# Minibinder design against mL49

The target is the large ribosomal subunit protein mL49 from *Choanephora cucurbitarum*, possibly a single domain of it. The protein belongs to the mitochondrial ribosome.

Target sequence: MLRHIAQSTFQSTKRFYSTPAYTISRTTNKGLPVYSEYKNGNTRLLTIIRRIQGDSNALAKDLVNDFPEAVVQVKPTTKHVVIKGNHVNEIKEWLISKGF

The binder is a 77-residue helical minibinder.

Starting sequence: SNLAERKVSNMYAQAELAGGDGQKYKNAVTDDLKDLKKIMSRDEFLEVADDVASAIKHEGFPEVAKAMKDAAKEVLG

Co-folded model of the target and the binder:
Amino acid sequence: MLRHIAQSTFQSTKRFYSTPAYTISRTTNKGLPVYSEYKNGNTRLLTIIRRIQGDSNALAKDLVNDFPEAVVQVKPTTKHVVIKGNHVNEIKEWLISKGF
Amino acid sequence: SNLAERKVSNMYAQAELAGGDGQKYKNAVTDDLKDLKKIMSRDEFLEVADDVASAIKHEGFPEVAKAMKDAAKEVLG
Repeated sequence: MLRHIAQSTFQSTKRFYSTPAYTISRTTNKGLPVYSEYKNGNTRLLTIIRRIQGDSNALAKDLVNDFPEAVVQVKPTTKHVVIKGNHVNEIKEWLISKGF
Repeated sequence: SNLAERKVSNMYAQAELAGGDGQKYKNAVTDDLKDLKKIMSRDEFLEVADDVASAIKHEGFPEVAKAMKDAAKEVLG
């Protein structure tokens, strides 16, 4: 069963998924690294994605493509992706749909 | 990758190694913070420190997050 067909299918599928522009690693507690934050001195609520390996700008582009009304920023030093508003559950579901 | 990104990455790694021990964390990252201070403005430094501390807190390590903020204040003087 794992012999010829499974390995061939696995290798083809693996090759399509093995070179993404970015990856998201889960936290030590196995949760997705997505949380909300109020800015100090502001009432603005933000959704933050961290633990991004690779191209954070590519993640931001994918977000805008799938959520065209989203206001998205990449932090210059931490490379966190920041979305205006509280979208934690939406973003987690979206990351899961991407295979993260 | 640039120096600031490597220092931030190490500060996250040290948070996992600290095991909830804020003093151990502060001792481990003070030099990284001094290096960051040298290469960015005061406002950028404080924003980075706050962003890292917030991430550590949301991962369940509030004592380590406090230690990050305390270390950043001490490095600024």

Nothing on this page has been made or assayed: the structures, and the gains and losses in binding, are all computed predictions.

## The site

The target offers a largely basic surface. R50 and R51 sit in a loop, K75, K79 and H80 in strands, and T77 in a loop. Beside them lie two strand residues of a different character, aromatic Y35 and acidic E37, plus loop residue T27.

The starting binder meets this surface with helices 1 and 3. On helix 1, E5 pairs with target K79, Y12 lies against R50 and hydrogen-bonds to H80, and E16 pairs with R51. On helix 3, E47 and D51 both pair with K75, V48 touches T77, S54 hydrogen-bonds to E37, A55 sits against Y35 and R50, H58 contacts Y35 and E37, and E59 reaches T27, R50 and R51.

Each round applies one or more swaps to the parent sequence, meaning the best design so far. Swaps carry forward only when the result is predicted to improve on that parent.

## D51Y/H58M

Both positions are on helix 3 of the binder. In the parent sequence, D51 forms a salt bridge with target K75, while H58 packs against Y35 and hydrogen-bonds to E37. The swaps put a large aromatic at 51 and a flexible, greasy side chain at 58.

The result is a large predicted loss, and the parent stays. The model no longer places the binder with confidence, so no new contacts can be read. A likely factor is that tyrosine has no negative charge to offer K75, though the two swaps can't be separated.

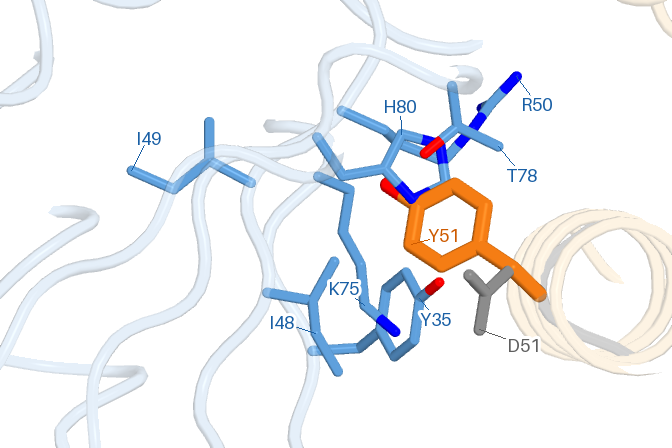
D51Y near target residues Y35, R50, K75 and H80, with the old side chain in gray, the new one in orange and the target's residues in blue. Dashes in these pictures mark polar contacts in a single prediction; only those that persist from model to model count as bonds in the text.

## E16D/A55Q

E16, on helix 1, pairs with target R51. A55, on helix 3, is a small residue resting against Y35 and R50. E16D keeps the negative charge on a shorter side chain; A55Q replaces a methyl group with a longer, polar chain.

This round brings a predicted loss, so neither swap is kept. The predicted placement is too uncertain to show what D16 or Q55 touches. Glutamine's extra bulk may fit poorly where alanine sat close to the target, but the shortened acid could equally contribute.

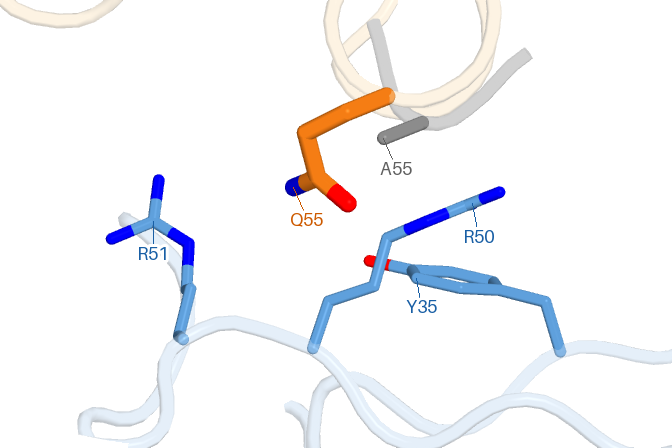
A55Q beside target residues Y35, R50 and R51.

## E5H/Y12H

Two helix 1 positions become histidine. E5 packs along target K79 and forms a salt bridge with it. Y12 packs on R50 and hydrogen-bonds to H80.

No real change is predicted, and the parent sequence is retained. H5 still packs on K79 and now hydrogen-bonds to the backbone of T77, in place of the salt bridge. H12 stays against R50 and hydrogen-bonds to it, giving up the bond to H80. Histidine is polar and aromatic, which probably lets it replace some of what each original residue did.

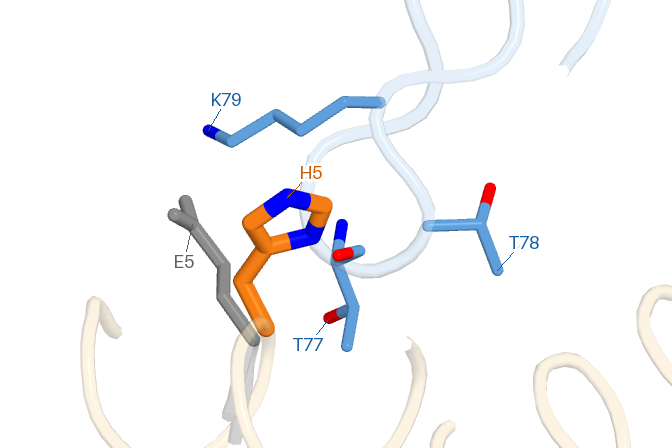
E5H with target residues T77, T78 and K79.

## H58K/E59D

These neighbors sit late in helix 3. H58 packs on target Y35 and hydrogen-bonds to E37; E59 touches T27 and forms salt bridges with both R50 and R51. The swaps bring in a positive charge at 58 and a shorter acid at 59.

A loss is predicted, and the parent sequence stands. No reliable set of contacts emerges for either new residue. Aspartate keeps the right charge for the two arginines, so charge alone doesn't settle the matter; its shorter reach may be part of the cost. Nor does a lysine near E37 rescue the pair.

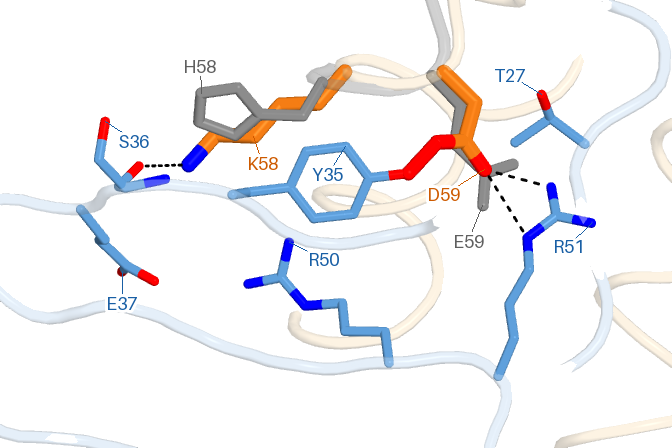
E59D/H58K with target residues T27, Y35, E37, R50 and R51.

## V52I/K57R

Both swaps are conservative and both are on helix 3. V52 makes only a marginal contact with target T78. K57 has no lasting contact with the target. Isoleucine adds a little greasy bulk at 52, and arginine keeps the positive charge at 57.

The pair earns a predicted gain and becomes part of the parent sequence. I52 still only grazes T78, while R57 now forms a salt bridge with E37. That added pairing of opposite charges is the plainest candidate for the improvement, although V52I isn't tested apart from it.

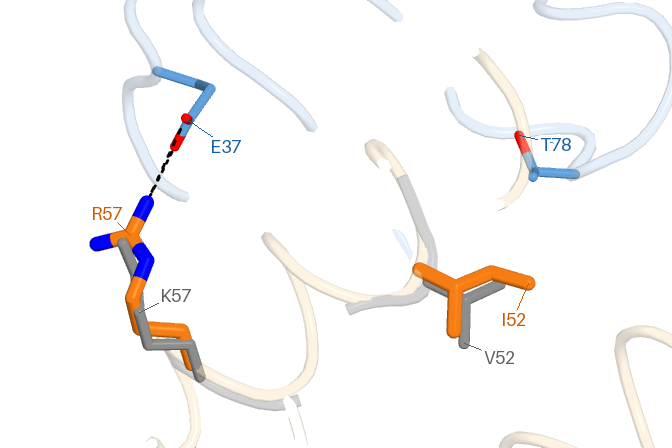
K57R/V52I with target residues E37 and T78.

## A4S/E47D

A4, on helix 1, makes slight contact with target T77. E47, on helix 3, holds a salt bridge to K75. The swaps add a hydroxyl at 4 and shorten the acid at 47.

Prediction puts this variant behind its parent, a loss, and both swaps are dropped. D47 keeps the salt bridge to K75, and S4 touches T77 as lightly as before. The one listed difference is elsewhere: E59 no longer packs on T27. These contacts don't fully explain the result.

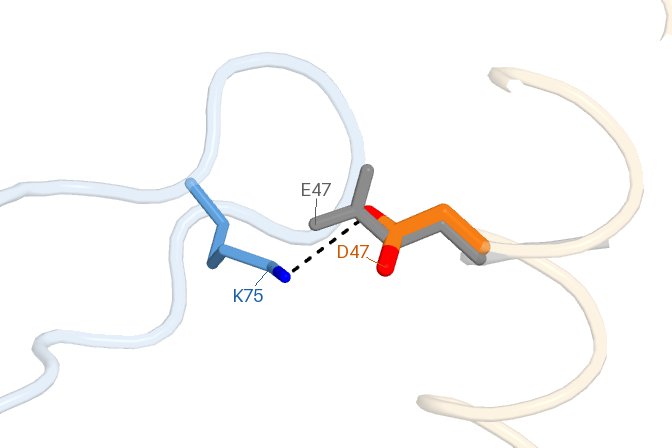
E47D facing target residue K75.

## L17A/F61K

Neither residue has a lasting contact with the target. L17 lies on helix 1, and F61 is in the loop after helix 3. One swap trims a greasy side chain to a methyl group; the other replaces an aromatic with a positively charged chain.

A gain is predicted, and A17 and K61 carry forward. Both remain out of contact with the target, and no other contact is listed as changing. The interface therefore gives no reason for the improvement, and it can't be assigned to either swap.

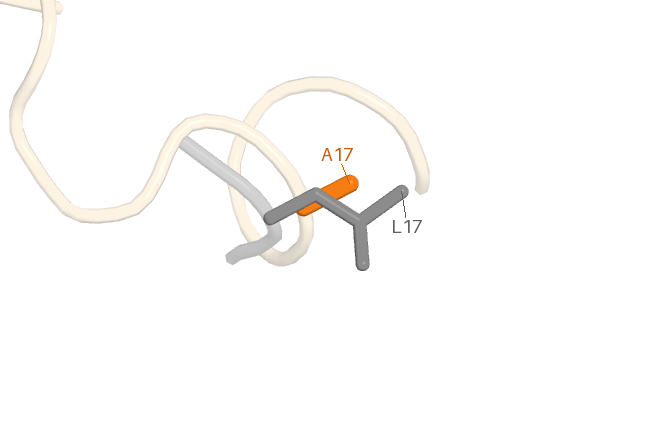
L17A on helix 1, with no target residue close enough to be drawn.

## E16T/E47A

This round removes two acids. E16 pairs with target R51 from helix 1, and E47 pairs with K75 from helix 3. Threonine is polar but uncharged; alanine is small and uncharged.

The predicted loss is large, and the parent sequence is unchanged. T16 and A47 have no lasting target contact. Other contacts go too: Y12 with R50, R57 with E37, and E59 with T27. H58 packing on E37 is the only addition. Losing two negative charges opposite basic residues is a likely cause.

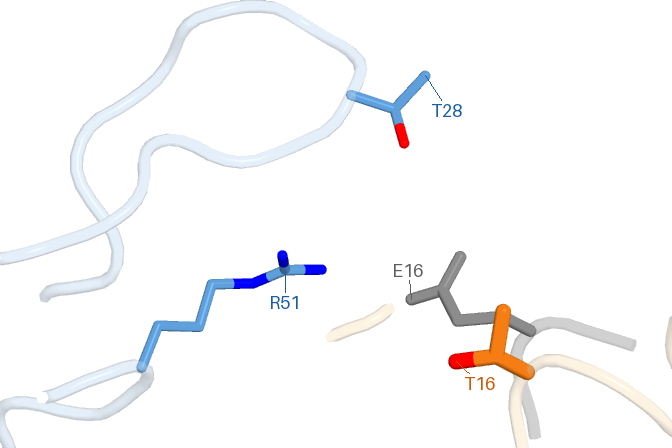
E16T near target residues T28 and R51.

## D51E/S54Y

In the current parent, D51 forms salt bridges with both K39 and K75 of the target. S54, one helical turn along helix 3, hydrogen-bonds to E37. D51E keeps the charge and lengthens the chain, while S54Y exchanges a small polar residue for a bulky aromatic one.

Here the prediction is a large loss, and D51 and S54 remain. The binder's position becomes too uncertain for contacts to be assigned. Since glutamate is still an acid, lost charge is not the explanation; tyrosine's size at 54 is a reasonable suspect.

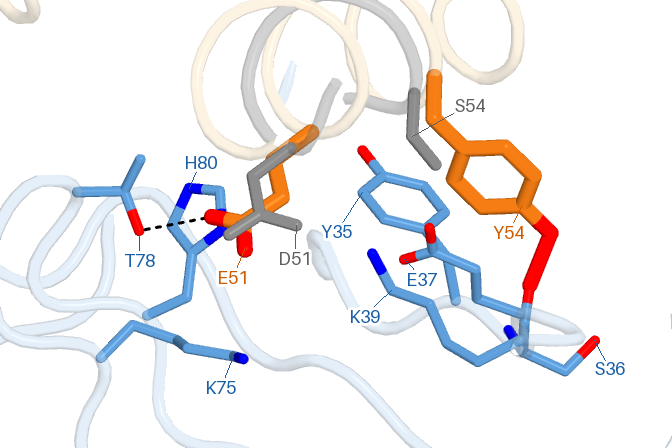
D51E/S54Y with target residues Y35, E37, K39 and K75.

## E16T/D50W

E16 again gives way to threonine, this time with a change on helix 3. E16 holds its salt bridge to target R51, and D50 forms one with K39. D50W puts a large aromatic in place of the acid.

Predicted binding falls sharply, a large loss, and both acids stay in the parent. The model offers no dependable view of the new side chains. As neither can pair with a basic residue through a negative charge, the loss of charge matching probably contributes.

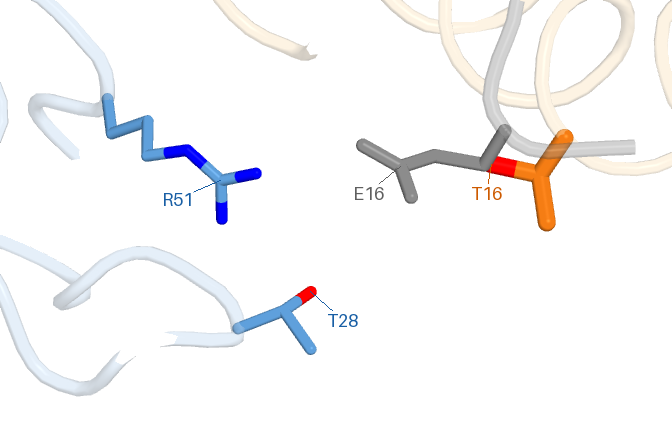
E16T beside target residues T28 and R51.

## E16S/I52K

E16 pairs with target R51. I52, brought in earlier on helix 3, only brushes T78. Serine is small and neutral; lysine replaces a greasy side chain with a long, positively charged one.

Another large loss is predicted, so E16 and I52 are kept. Where S16 and K52 would settle is unclear. The missing acid opposite R51 fits the result, but the added positive charge on a binder facing a basic surface may also hurt.

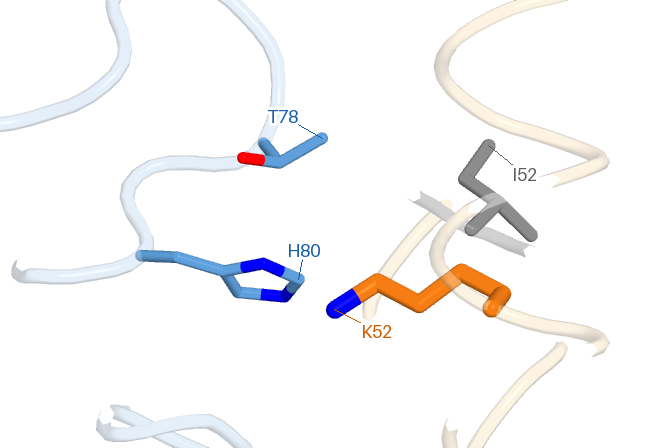
I52K near target residues T78 and H80.

## E5V/E47I/R57Q

Three charged residues become neutral together. E5 packs on target K79 and pairs with it, E47 pairs with K75, and R57 pairs with E37. Valine and isoleucine are greasy; glutamine is polar.

The outcome is a large predicted loss, with all three swaps rejected. No trustworthy contacts remain to describe. Each original residue is matched to an opposite charge on the target, so removing all three plausibly weakens the interface, without showing which matters most.

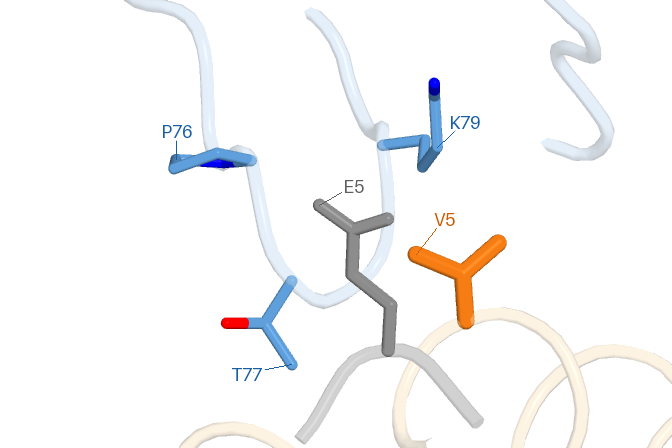
E5V with target residues P76, T77 and K79.

## E16M/V48E

E16 forms the salt bridge with target R51. V48, on helix 3, packs on T77. The swaps place a greasy chain where the acid was and an acid where the greasy chain was.

The parent sequence survives, because this exchange is predicted to be a large loss. Neither M16 nor E48 has a confidently modelled position. Moving the acid away from R51 is a plausible problem, and a charged residue may suit the T77 contact less well than valine does.

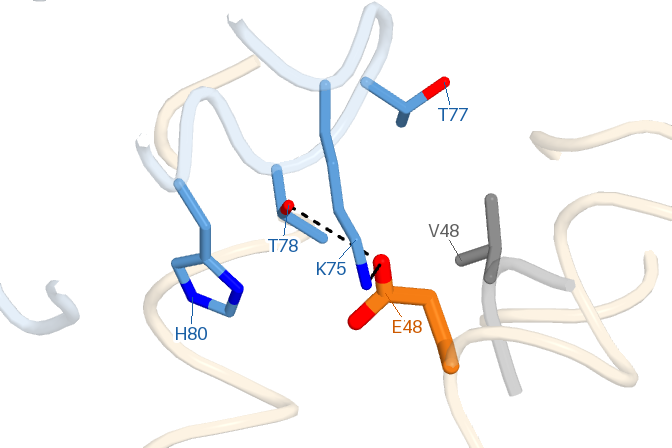
V48E near target residues K75, T77, T78 and H80.

## E5F/V48G/R57H

E5 packs on and pairs with target K79, V48 packs on T77, and R57 pairs with E37. The replacements are a large aromatic, a residue with no side chain, and a histidine.

All three are discarded after a large predicted loss. The variant's fit against the target is not resolved well enough to list contacts. Glycine cannot supply the side-chain packing that valine gives at 48, which may contribute alongside the lost charges.

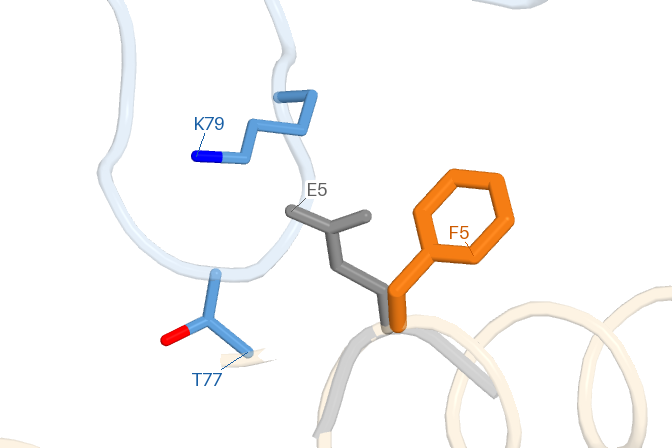
E5F with target residues T77 and K79.

## E5D/S54Y

E5 contacts and pairs with target K79; S54 hydrogen-bonds to E37. E5D is a shorter acid, and S54Y is the same large aromatic seen earlier, now with a different partner.

Again the model predicts a large loss, and the parent is left alone. It gives no firm contacts for D5 or Y54. S54Y now accompanies two large losses in which the partner swap preserved its negative charge, which strengthens the suspicion that tyrosine is too bulky here without proving it.

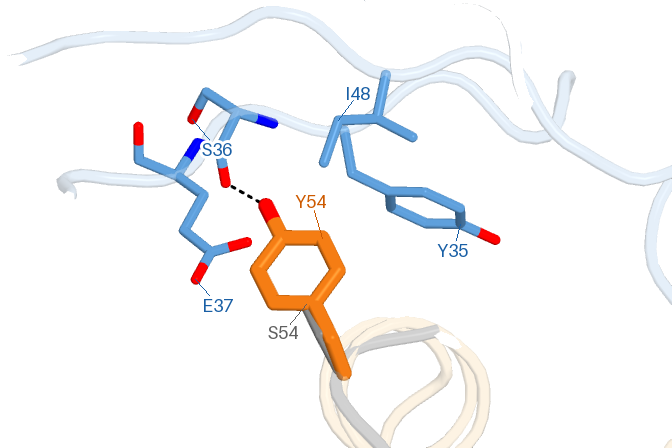
S54Y with target residues Y35, S36, E37 and I48.

## N2T/S9D/V48L

N2 is in the loop before helix 1 and S9 is on that helix; neither has a lasting target contact. V48 packs on target T77. The swaps put threonine at 2, an acid at 9 and a larger greasy side chain at 48.

The combination gives a predicted gain, and all three swaps enter the parent sequence. L48 packs on both T77 and T78, and E5 now packs on T77 as well. Leucine's greater size probably helps it cover more of the threonine pair. T2 and D9 still don't contact the target, but their contribution remains unknown.

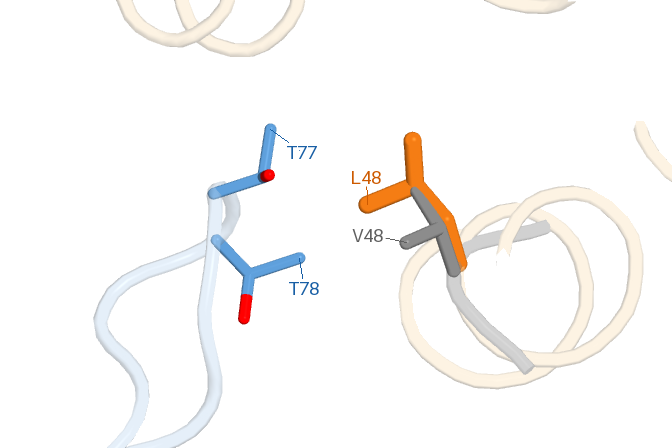
V48L with target residues T77 and T78.

## D35E/I39V/R42K

These residues lie away from the target: D35 and I39 on helix 2, R42 on helix 3. None has a lasting contact with it. Each swap preserves the general character of the side chain, acid for acid, greasy for greasy, base for base.

Predicted binding is essentially unchanged, and the parent is kept. The new residues also stay clear of the target, though L48 loses its packing on T78. Such mild changes away from the interface would be expected to matter little.

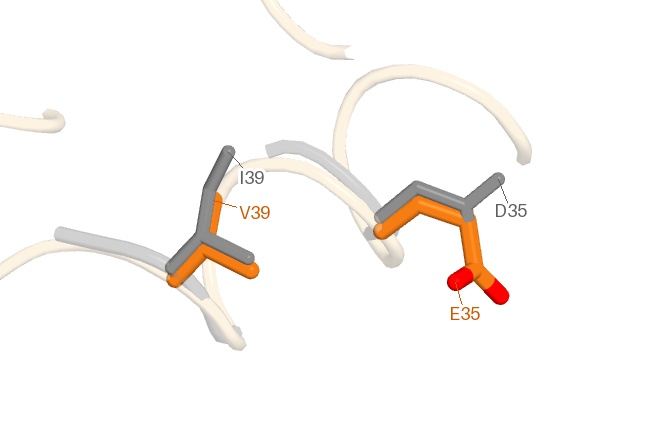
D35E/I39V on helix 2, with no target residue close enough to be drawn.

## Q14E/D35E

Q14 is on helix 1 and D35 on helix 2, both without lasting target contact. Q14E adds a negative charge; D35E only lengthens an existing acid.

The prediction is level with the parent, so neither swap is adopted. E14 and E35 make no lasting contact, and L48 again gives up T78 while keeping T77. An extra acid that meets no basic partner on the target has no evident way to strengthen the interface.

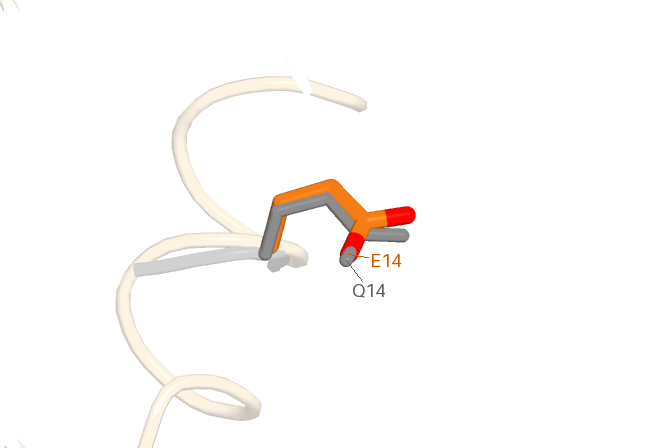
Q14E on helix 1, with no target residue close enough to be drawn.

## The best design

The best sequence is the parent left by N2T/S9D/V48L, which also carries V52I/K57R and L17A/F61K. Against the starting design it shows a large predicted gain, with a confidently modelled interface.

Final sequence: STLAERKVDNMYAQAEAAGGDGQKYKNAVTDDLKDLKKIMSRDEFLELADDIASAIRHEGKPEVAKAMKDAAKEVLG

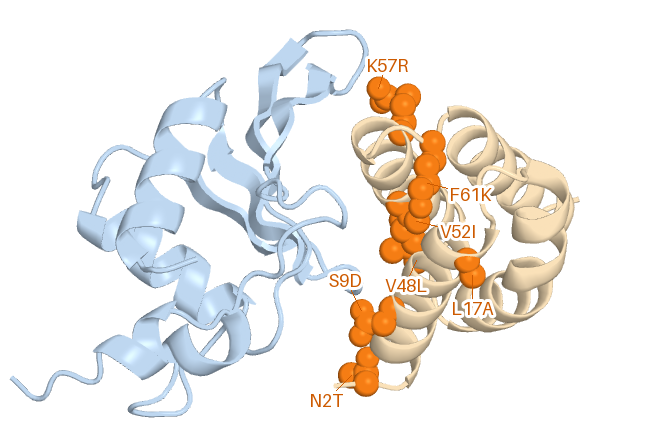
The whole complex, with the target in pale blue, the binder in pale orange and the side chains that differ from the start as orange spheres.

## What this target wants from a binder

The predictions favor acids facing the target's basic patch. In the final model, E16 pairs with R51, E47 and D51 with K75, and E59 with R50 and R51. Every replacement at these positions comes with a predicted loss, even when the acid is only shortened or lengthened, but always alongside another swap. Keeping the original acids is the safer choice. Position 5 is less strict: histidine holds its own there, and in the final model E5 packs on T77 and K79 without a listed salt bridge.

Near E37 the need reverses. R57 supplies a positive charge and S54 a hydrogen bond. Both rounds with tyrosine at 54 end in large predicted losses, so a small polar residue looks preferable. At 55, alanine fits against Y35 and R50, and the one longer replacement does poorly in a paired test. H58 packs on Y35 and hydrogen-bonds to the backbone of S36; methionine and lysine both fail there in combination with other swaps.

The threonines T77 and T78 favor a greasy side chain at 48, with leucine in the best design and glutamate or glycine in losing combinations. Y12 packs on R50 and hydrogen-bonds to H80, although histidine is tolerated when paired with E5H.

Overall, the predictions favor matching charge at each spot, keeping 54 and 55 small, and avoiding the removal of several charged contacts at once. Positions away from the interface still deserve attention, since L17A/F61K brings a predicted gain that the contacts don't explain.